User: The target is the flagellar hook-associated protein 2 C-terminal domain-containing protein from Roseburia.

Target sequence: MSTKVSSGVSLSTNYFLRNFYTNNQKAAKTSGRSGYSNVELSYEDSRALNRAAKRISKSDFGSDTDEKDDDLNDTSKAAIEAFVDTYNYTVTSGKSSSDYETKRYVKQLNTLSKKHADELEDLGITINSDGTLDLNKDLLKTANNSKARKLLSPDQEYPQKLVKLSRKMNSAVQENIMSLISTQNMHIDISL

Starting minibinder: SMYERFYARLEYFRDKLERGEKLTPAEFAELMSILDNAPKLSPDEEEEIVDIAFKILLIIALHN

Predicted structure:
């Protein structure tokens, strides 16, 4: 179960933070995502993918010198599930973007995943025709550390590029937000 | 601390916008200055401050 950091704010000030997302992972599964604009979703989704990719980069998948090739532990499986969820929301919201740079980074995510399709399949992950990932949790349950290391160890291309691309995509969305401010007759009081 | 100052000012801006008020030019400049100086914070503090700042900017861009 994901956790929320919400301590330290009064009830009257929580409205702003809760109006966007109460939980990125939960928002991806159960909340009313239809209540948010595409730019809001892309901002939160790419940020969530970046966090999920960093979490994978920190996961312990054992070593090739281990006497036994253990199955993935629960923490590692949860990290992979969070990655798949956030990846799919990022692809979905990014494909719908009117911003060219945002769509370009979605294409680069798709290209990256296709390059590693065999290693993804070893973990029970297949690539759908729309660019999203399908996770077979029964296959993930039986995946072992050596299969995860081939794809997801911190020295591997896949997690490194996931971190980089999600960061670049989030930066592109930030720039899109700033351009919207310049064109929207902002809430800035311009009295002289 | 720098983090505590930034957080308090961002809360003030959010509360102001939630009341339907606008930021003054000086207040908007301060918001942008917080973003410019956020890299001086620890990585976790920077991430939090930047996120709060962009959620405020989203309100400005889209709603109030």
């Amino acid at each position: 179960m994901s956790t929320k950091v919400s301590s330290g704010v009064s009830l009257s000030t929580n409205y702003f933070l809760r109006n966007f997302y109460t939980n990125n992972q939960k928002a991806a599964k159960t909340s009313g995502r239809s209540g948010y604009s595409n730019v809001e979703l892309s901002y939160e989704d790419s940020r969530a993918l970046n966090r999920a990719a960093k979490r994978i980069s920190k996961s312990d998948f054992g070593s090739d010198t281990d006497e036994k090739d253990d199955d993935l532990n629960d923490t590692s499986k949860a990290a992979i599930e969070a990655f798949v969820d956030t990846y799919n929301y990022t692809v979905t919201s990014g494909k719908s973007s009117s911003d060219y740079e945002t769509k370009r980074y979605v294409k680069q995510l798709n290209t990256l995943s296709k390059k590693h399709a065999d290693e993804l399949e070893d973990l029970g992950i297949t690539i759908n025709s729309d660019g999203t990932l399908d996770l077979n949790k029964d296959l993930l349950k039986t995946a072992n550390n050596s299969k995860a290391r081939k794809l997801l160890s911190p020295d591997q291309e896949y997690p490194q590029k996931l971190v980089k691309l999600s960061r670049k995509m989030n930066s592109a969305v930030q720039e899109n937000i700033m351009s919207l401010i310049s064109t929207q007759n902002m809430h800035i009081d311009i009295s002289l | 601390s720098m983090y505590e100052r930034f957080y308090a000012r961002l809360e003030y801006f959010r509360d102001k916008l939630e009341r339907g008020e606008k930021l003054t030019p000086a207040e908007f400049a301060e918001l942008m200055s917080i973003l410019d100086n956020a890299p001086k914070l620890s990585p976790d503090e920077e991430e939090e401050i930047v996120d709060i700042a962009f959620k405020i900017l989203l309100i400005i861009a889209l709603h109030n």

How does this design sit on the target?

Model: Mainly through its third helix. Binder F54, L57, L58 and A61 cover a largely nonpolar surface that includes target Y43, I177, M178 and I181. Binder E47 and D51 form salt bridges with target R47, and binder K55 pairs with target E44. All structures and binding changes here are computed predictions, not measurements.

User: What does F54Q do to the binder?

Model: It is predicted to destabilize the complex greatly. Binder F54 lies against target Y43, Q174, I177 and M178. The variant cannot be placed reliably, but polar glutamine is probably a poor substitute for a ring on that surface. The starting design remains the parent, the best so far and the basis for comparison.

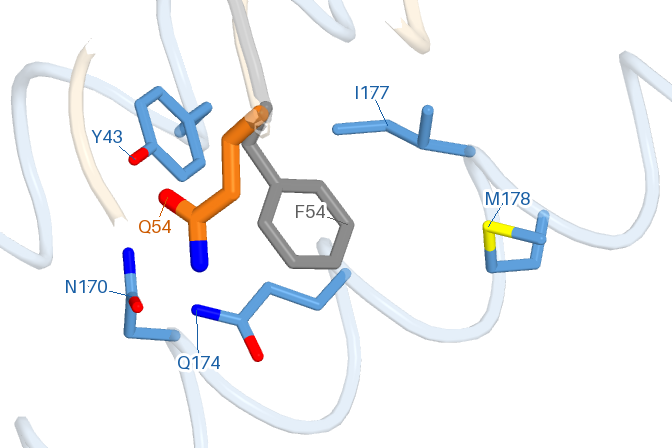
F54Q laid onto the parent's pose, with the old side chain gray, the new one orange, and target Y43, Q174, I177 and M178 blue. Only one of the repeated predictions is pictured each time, with dashes for its possible hydrogen bonds; some don't hold up in repeat predictions, and the text doesn't count them.

User: And A61L?

Model: This swap is predicted to stabilize the complex, and the variant becomes the parent. Alanine touches only target I181. In a shifted pose, leucine also reaches target L180 and Q184, with a backbone hydrogen bond to Q184, while binder L62 leaves target V39. The larger side chain likely fills space that alanine leaves open.

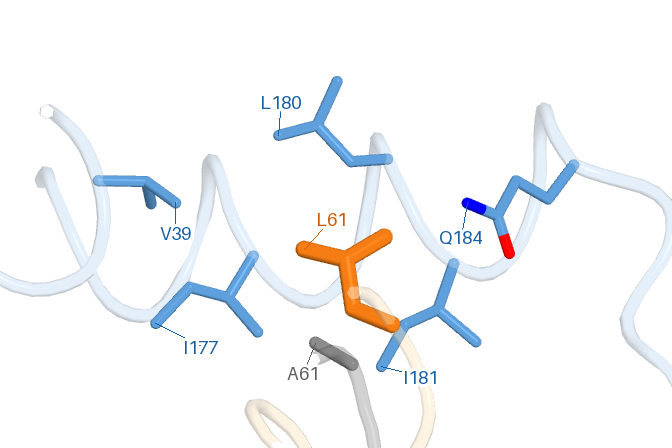
A61L beside target L180, I181 and Q184.

User: What about E48D with I52Q?

Model: Together they are predicted to stabilize the complex, so both carry forward. Neither position keeps a steady contact with the target, before or after. The binder shifts and its F28 meets target I181, but the contacts offer no direct explanation, and neither swap can take the credit alone.

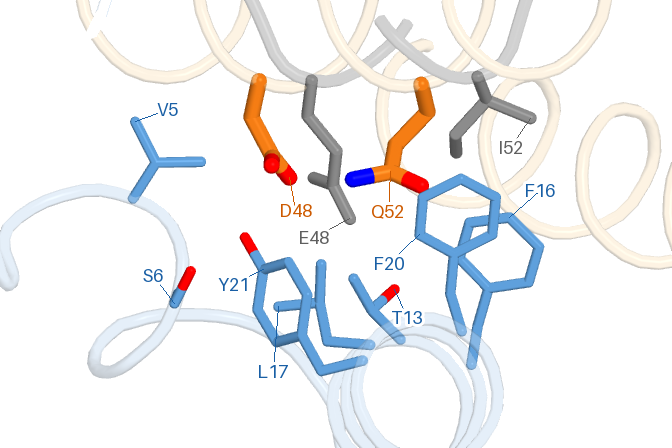
E48D and I52Q, shown with target F16, L17, F20 and Y21.

User: How does D51Q fare?

Model: It is predicted to destabilize the complex sharply. Binder D51 hydrogen-bonds to target Y43 and forms a salt bridge with target R47. Glutamine still touches R47 but makes neither bond, and binder K55 slips off target Y43. Aspartate's bonds apparently outweigh any repulsion from nearby target E44.

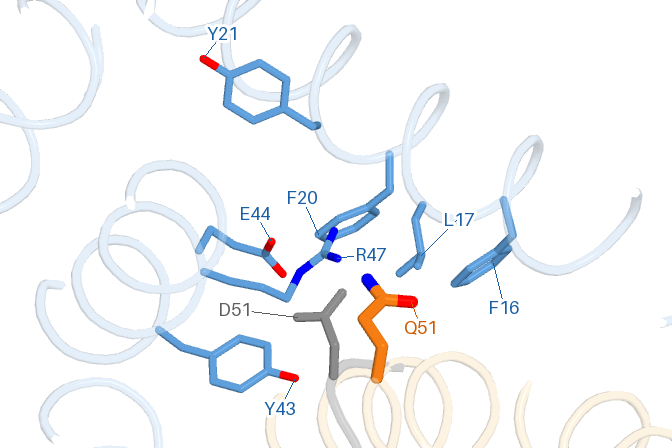
D51Q with target Y43, E44 and R47.

User: Suppose V50H and L61W come together?

Model: The pair is predicted to destabilize the complex severely. In the parent, V50 grazes target Y43 and Q174, and L61 rests on target L180 and I181. The variant has no dependable pose. Tryptophan may be too bulky, or histidine may fit poorly, but their effects cannot be separated.

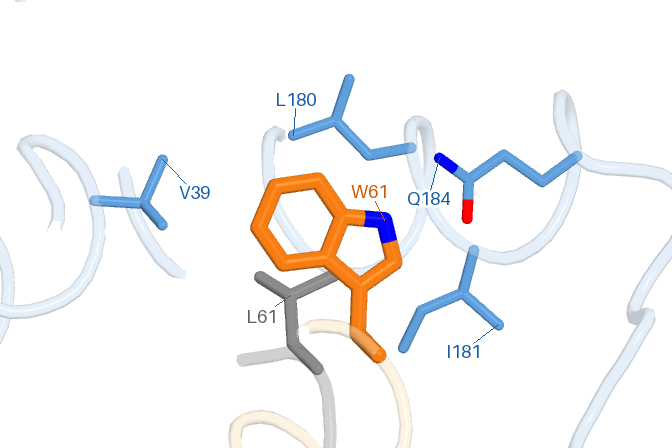
L61W with target V39, L180, I181 and Q184.

User: And Q52R with K55R?

Model: Predicted stability is about the same, so the parent stays. Binder position 52 still has no lasting target contact. Arginine at 55 keeps the salt bridge to target E44 but loses lysine's contact with target F20 and Y43, suggesting that charge matters more here than shape.

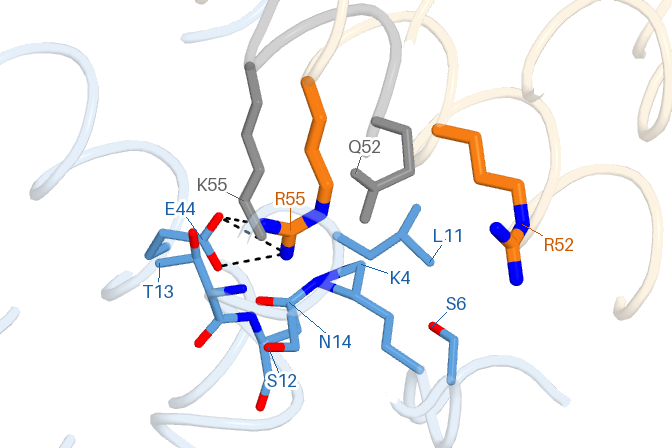
Q52R and K55R, shown with target T13, N14 and E44.

User: What happens with L23F plus F54Q?

Model: This variant is predicted to destabilize the complex greatly. The parent's L23 only skims target I190 and S191, whereas its F54 sits among target Y43, Q174, I177 and M178. No reliable pose emerges. F54Q alone has a similar outcome in the starting design, so losing the ring could suffice; the effect of L23F is unclear.

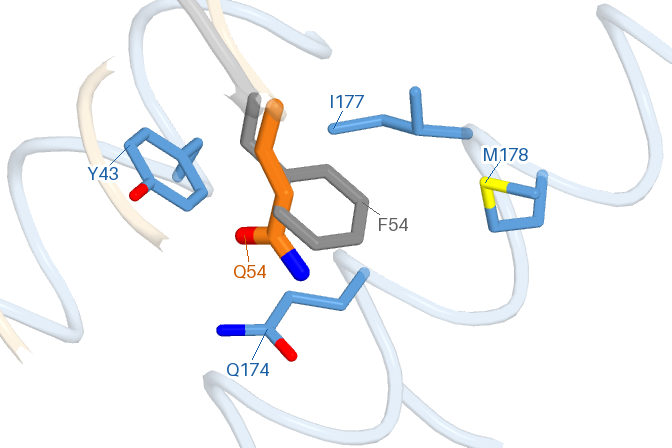
F54Q overlaid on the parent's pose, with target Y43, Q174, I177 and M178.

User: What does L62F do?

Model: It is predicted to stabilize the complex and joins the parent. Phenylalanine meets the same target residues as leucine, S37, V39 and E40, perhaps covering them more fully. As the pose adjusts, binder E18, K55 and L57 gain contact with target N14, Y21 and I177, respectively. Binder M32 and L58 draw away from target M178 and V39, and binder L61 loses its backbone hydrogen bond, so the benefit may reflect the whole rearrangement.

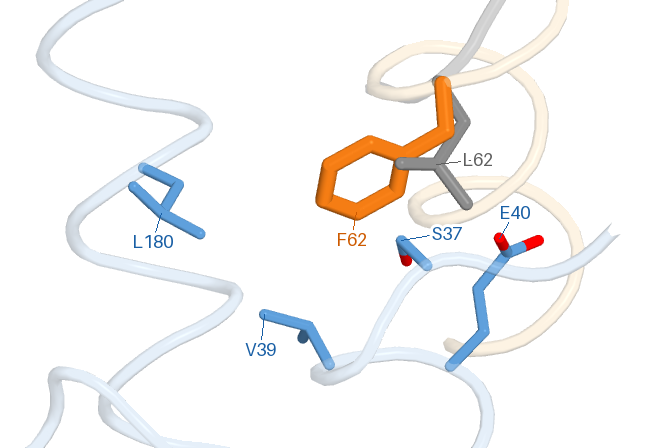
L62F with target S37, V39 and E40, the old binder laid onto the new pose.

User: How about M32W?

Model: It is predicted to destabilize the complex. Methionine, on the binder's second helix, hardly reaches target M178. Tryptophan settles against it, and binder F28 gains contact with target I188. These added contacts do not explain the loss, and methionine stays.

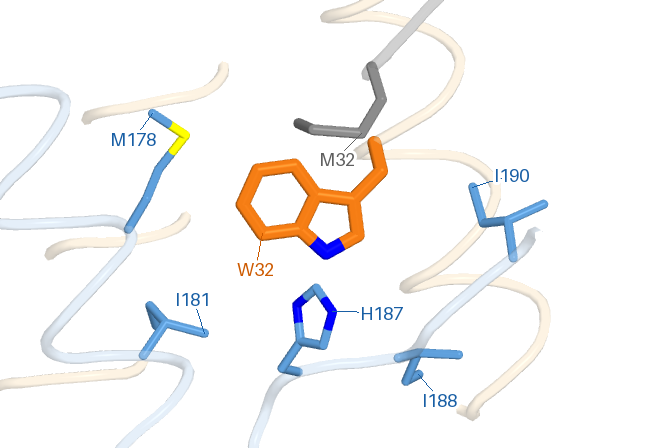
M32W with target M178, I181 and I188.

User: And I59V?

Model: The complex is predicted to be about as stable as before, and the swap is not kept. Binder I59 touches target L17, which the shorter valine does not hold, and binder E18 leaves target N14. Both contacts seem dispensable.

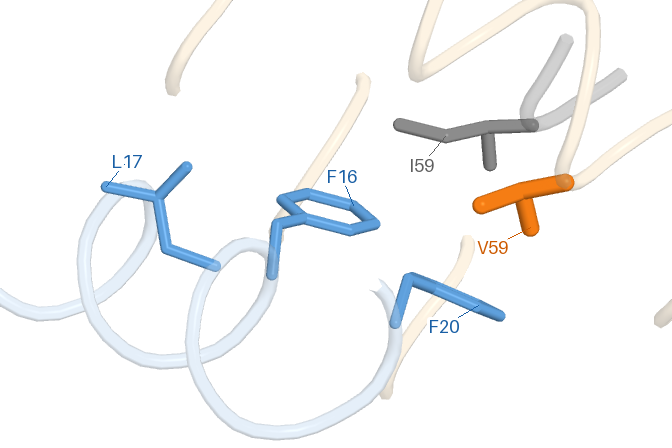
I59V with target F16, L17 and F20.

User: What about L57W?

Model: This swap is predicted to destabilize the complex strongly. Leucine nestles against target I177 and I181, while tryptophan meets M178 and I181. Binder M32 regains target M178, but binder K55 loses target Y21 and Y43, and binder E18 loses target N14. The large ring plausibly pushes the third helix out of its preferred seat.

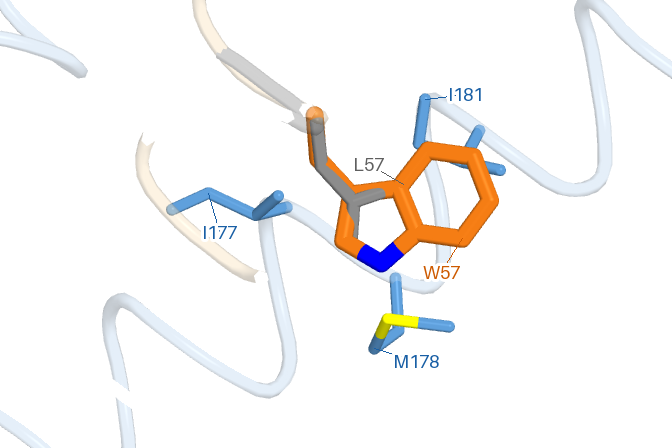
L57W with target I177, M178 and I181, the old binder laid onto the new pose.

User: What comes of R19Q?

Model: Predicted stability hardly changes, and the parent stands. Arginine, on the binder's first helix, only brushes target K4, and glutamine finds no steady partner. Binder E18 and K55 lose target N14 and Y21, apparently at little cost.

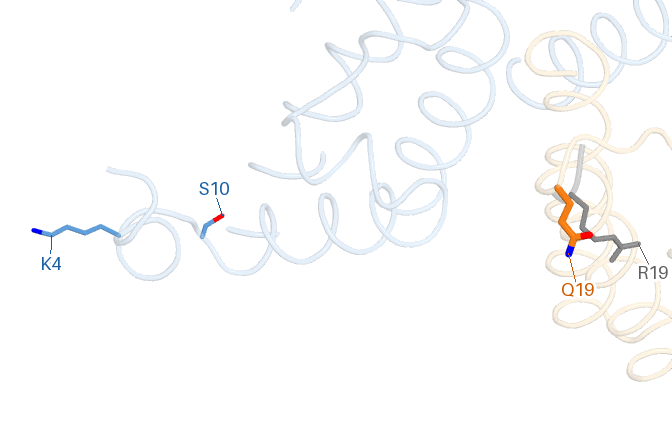
R19Q with target K4 and S10.

User: And L23A with E47Y?

Model: Together they are predicted to destabilize the complex greatly. Alanine gives up a faint contact between the binder's loop and target I190. Tyrosine lies against target R47 and hydrogen-bonds to it, but cannot supply glutamate's salt bridge. The lost charge pairing is the likelier cause, though neither swap is tested alone.

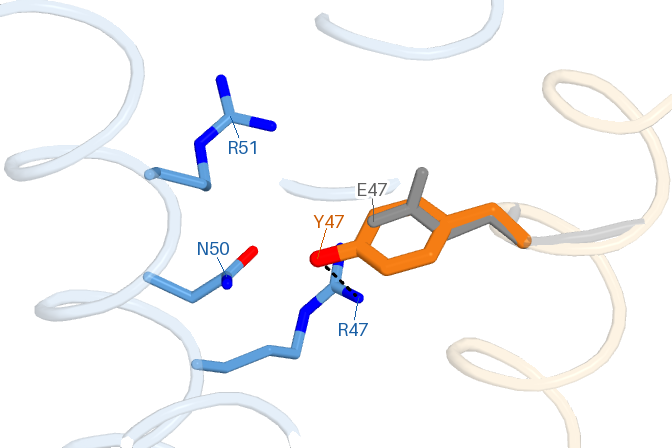
E47Y with target R47, N50 and R51, the old binder laid onto the new pose.

User: How does F28Y compare?

Model: It is predicted to leave stability roughly unchanged, so phenylalanine stays. Binder F28 leans on target I181 and N185, whereas tyrosine just grazes N185. Binder E18 also loses target N14, and binder K55 loses target Y21 and Y43. Close packing at position 28 appears optional.

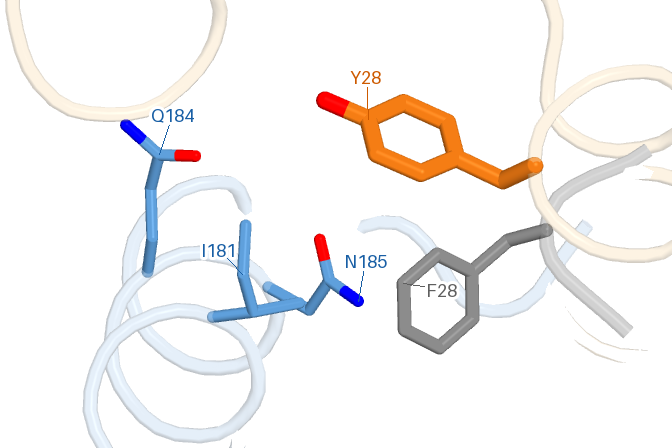
F28Y with target I181, Q184 and N185.

User: What about E46K with K55R?

Model: The pair is predicted to be about neutral and is not carried forward. Binder position 46 has no steady target partner with either charge. Arginine at 55 again preserves the salt bridge to target E44, though it loses target Y21 and Y43 and lies near the like-charged target R47. Keeping that bridge may be enough.

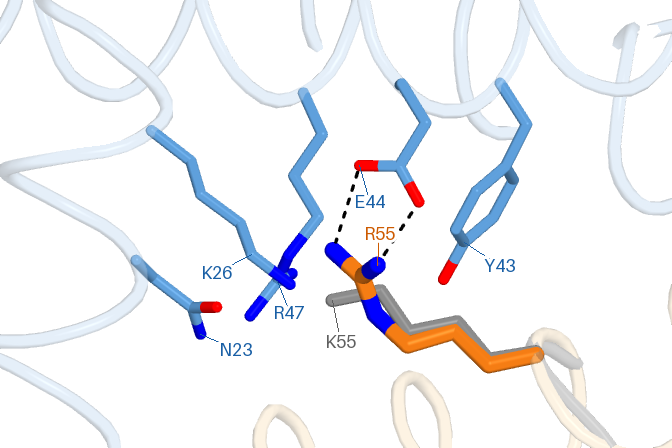
K55R with target Y43, E44 and R47, the old binder laid onto the new pose.

User: Which design is best overall?

Model: The one carrying E48D, I52Q, A61L and L62F. It is predicted to form a far more stable complex than the start, and its interface is modelled with confidence.

Its sequence: SMYERFYARLEYFRDKLERGEKLTPAEFAELMSILDNAPKLSPDEEEDIVDQAFKILLIILFHN

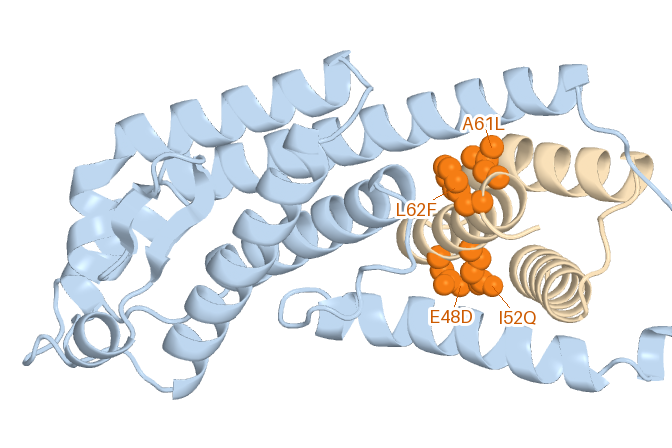
The whole final complex, with the target pale blue, the binder pale orange, and side chains that differ from the start as orange spheres.

User: What does this target want from a binder?

Model: The predictions favor a third helix with well-fitted nonpolar side chains: phenylalanine at 54 against target Y43, I177 and M178, leucines at 57 and 61 around target I181, and phenylalanine at 62 over target S37, V39 and E40. They also favor complementary charges, with D51 and probably E47 on the binder facing target R47, and lysine or arginine at 55 facing target E44. Binder D48 and Q52 help when introduced together, for unclear reasons, while positions 19, 28 and 59 tolerate the swaps tried.

The predictions argue against glutamine at 51 or 54 and tryptophan at 32 or 57. Tyrosine at 47 and tryptophan at 61 are also suspect, though each appears only alongside another swap.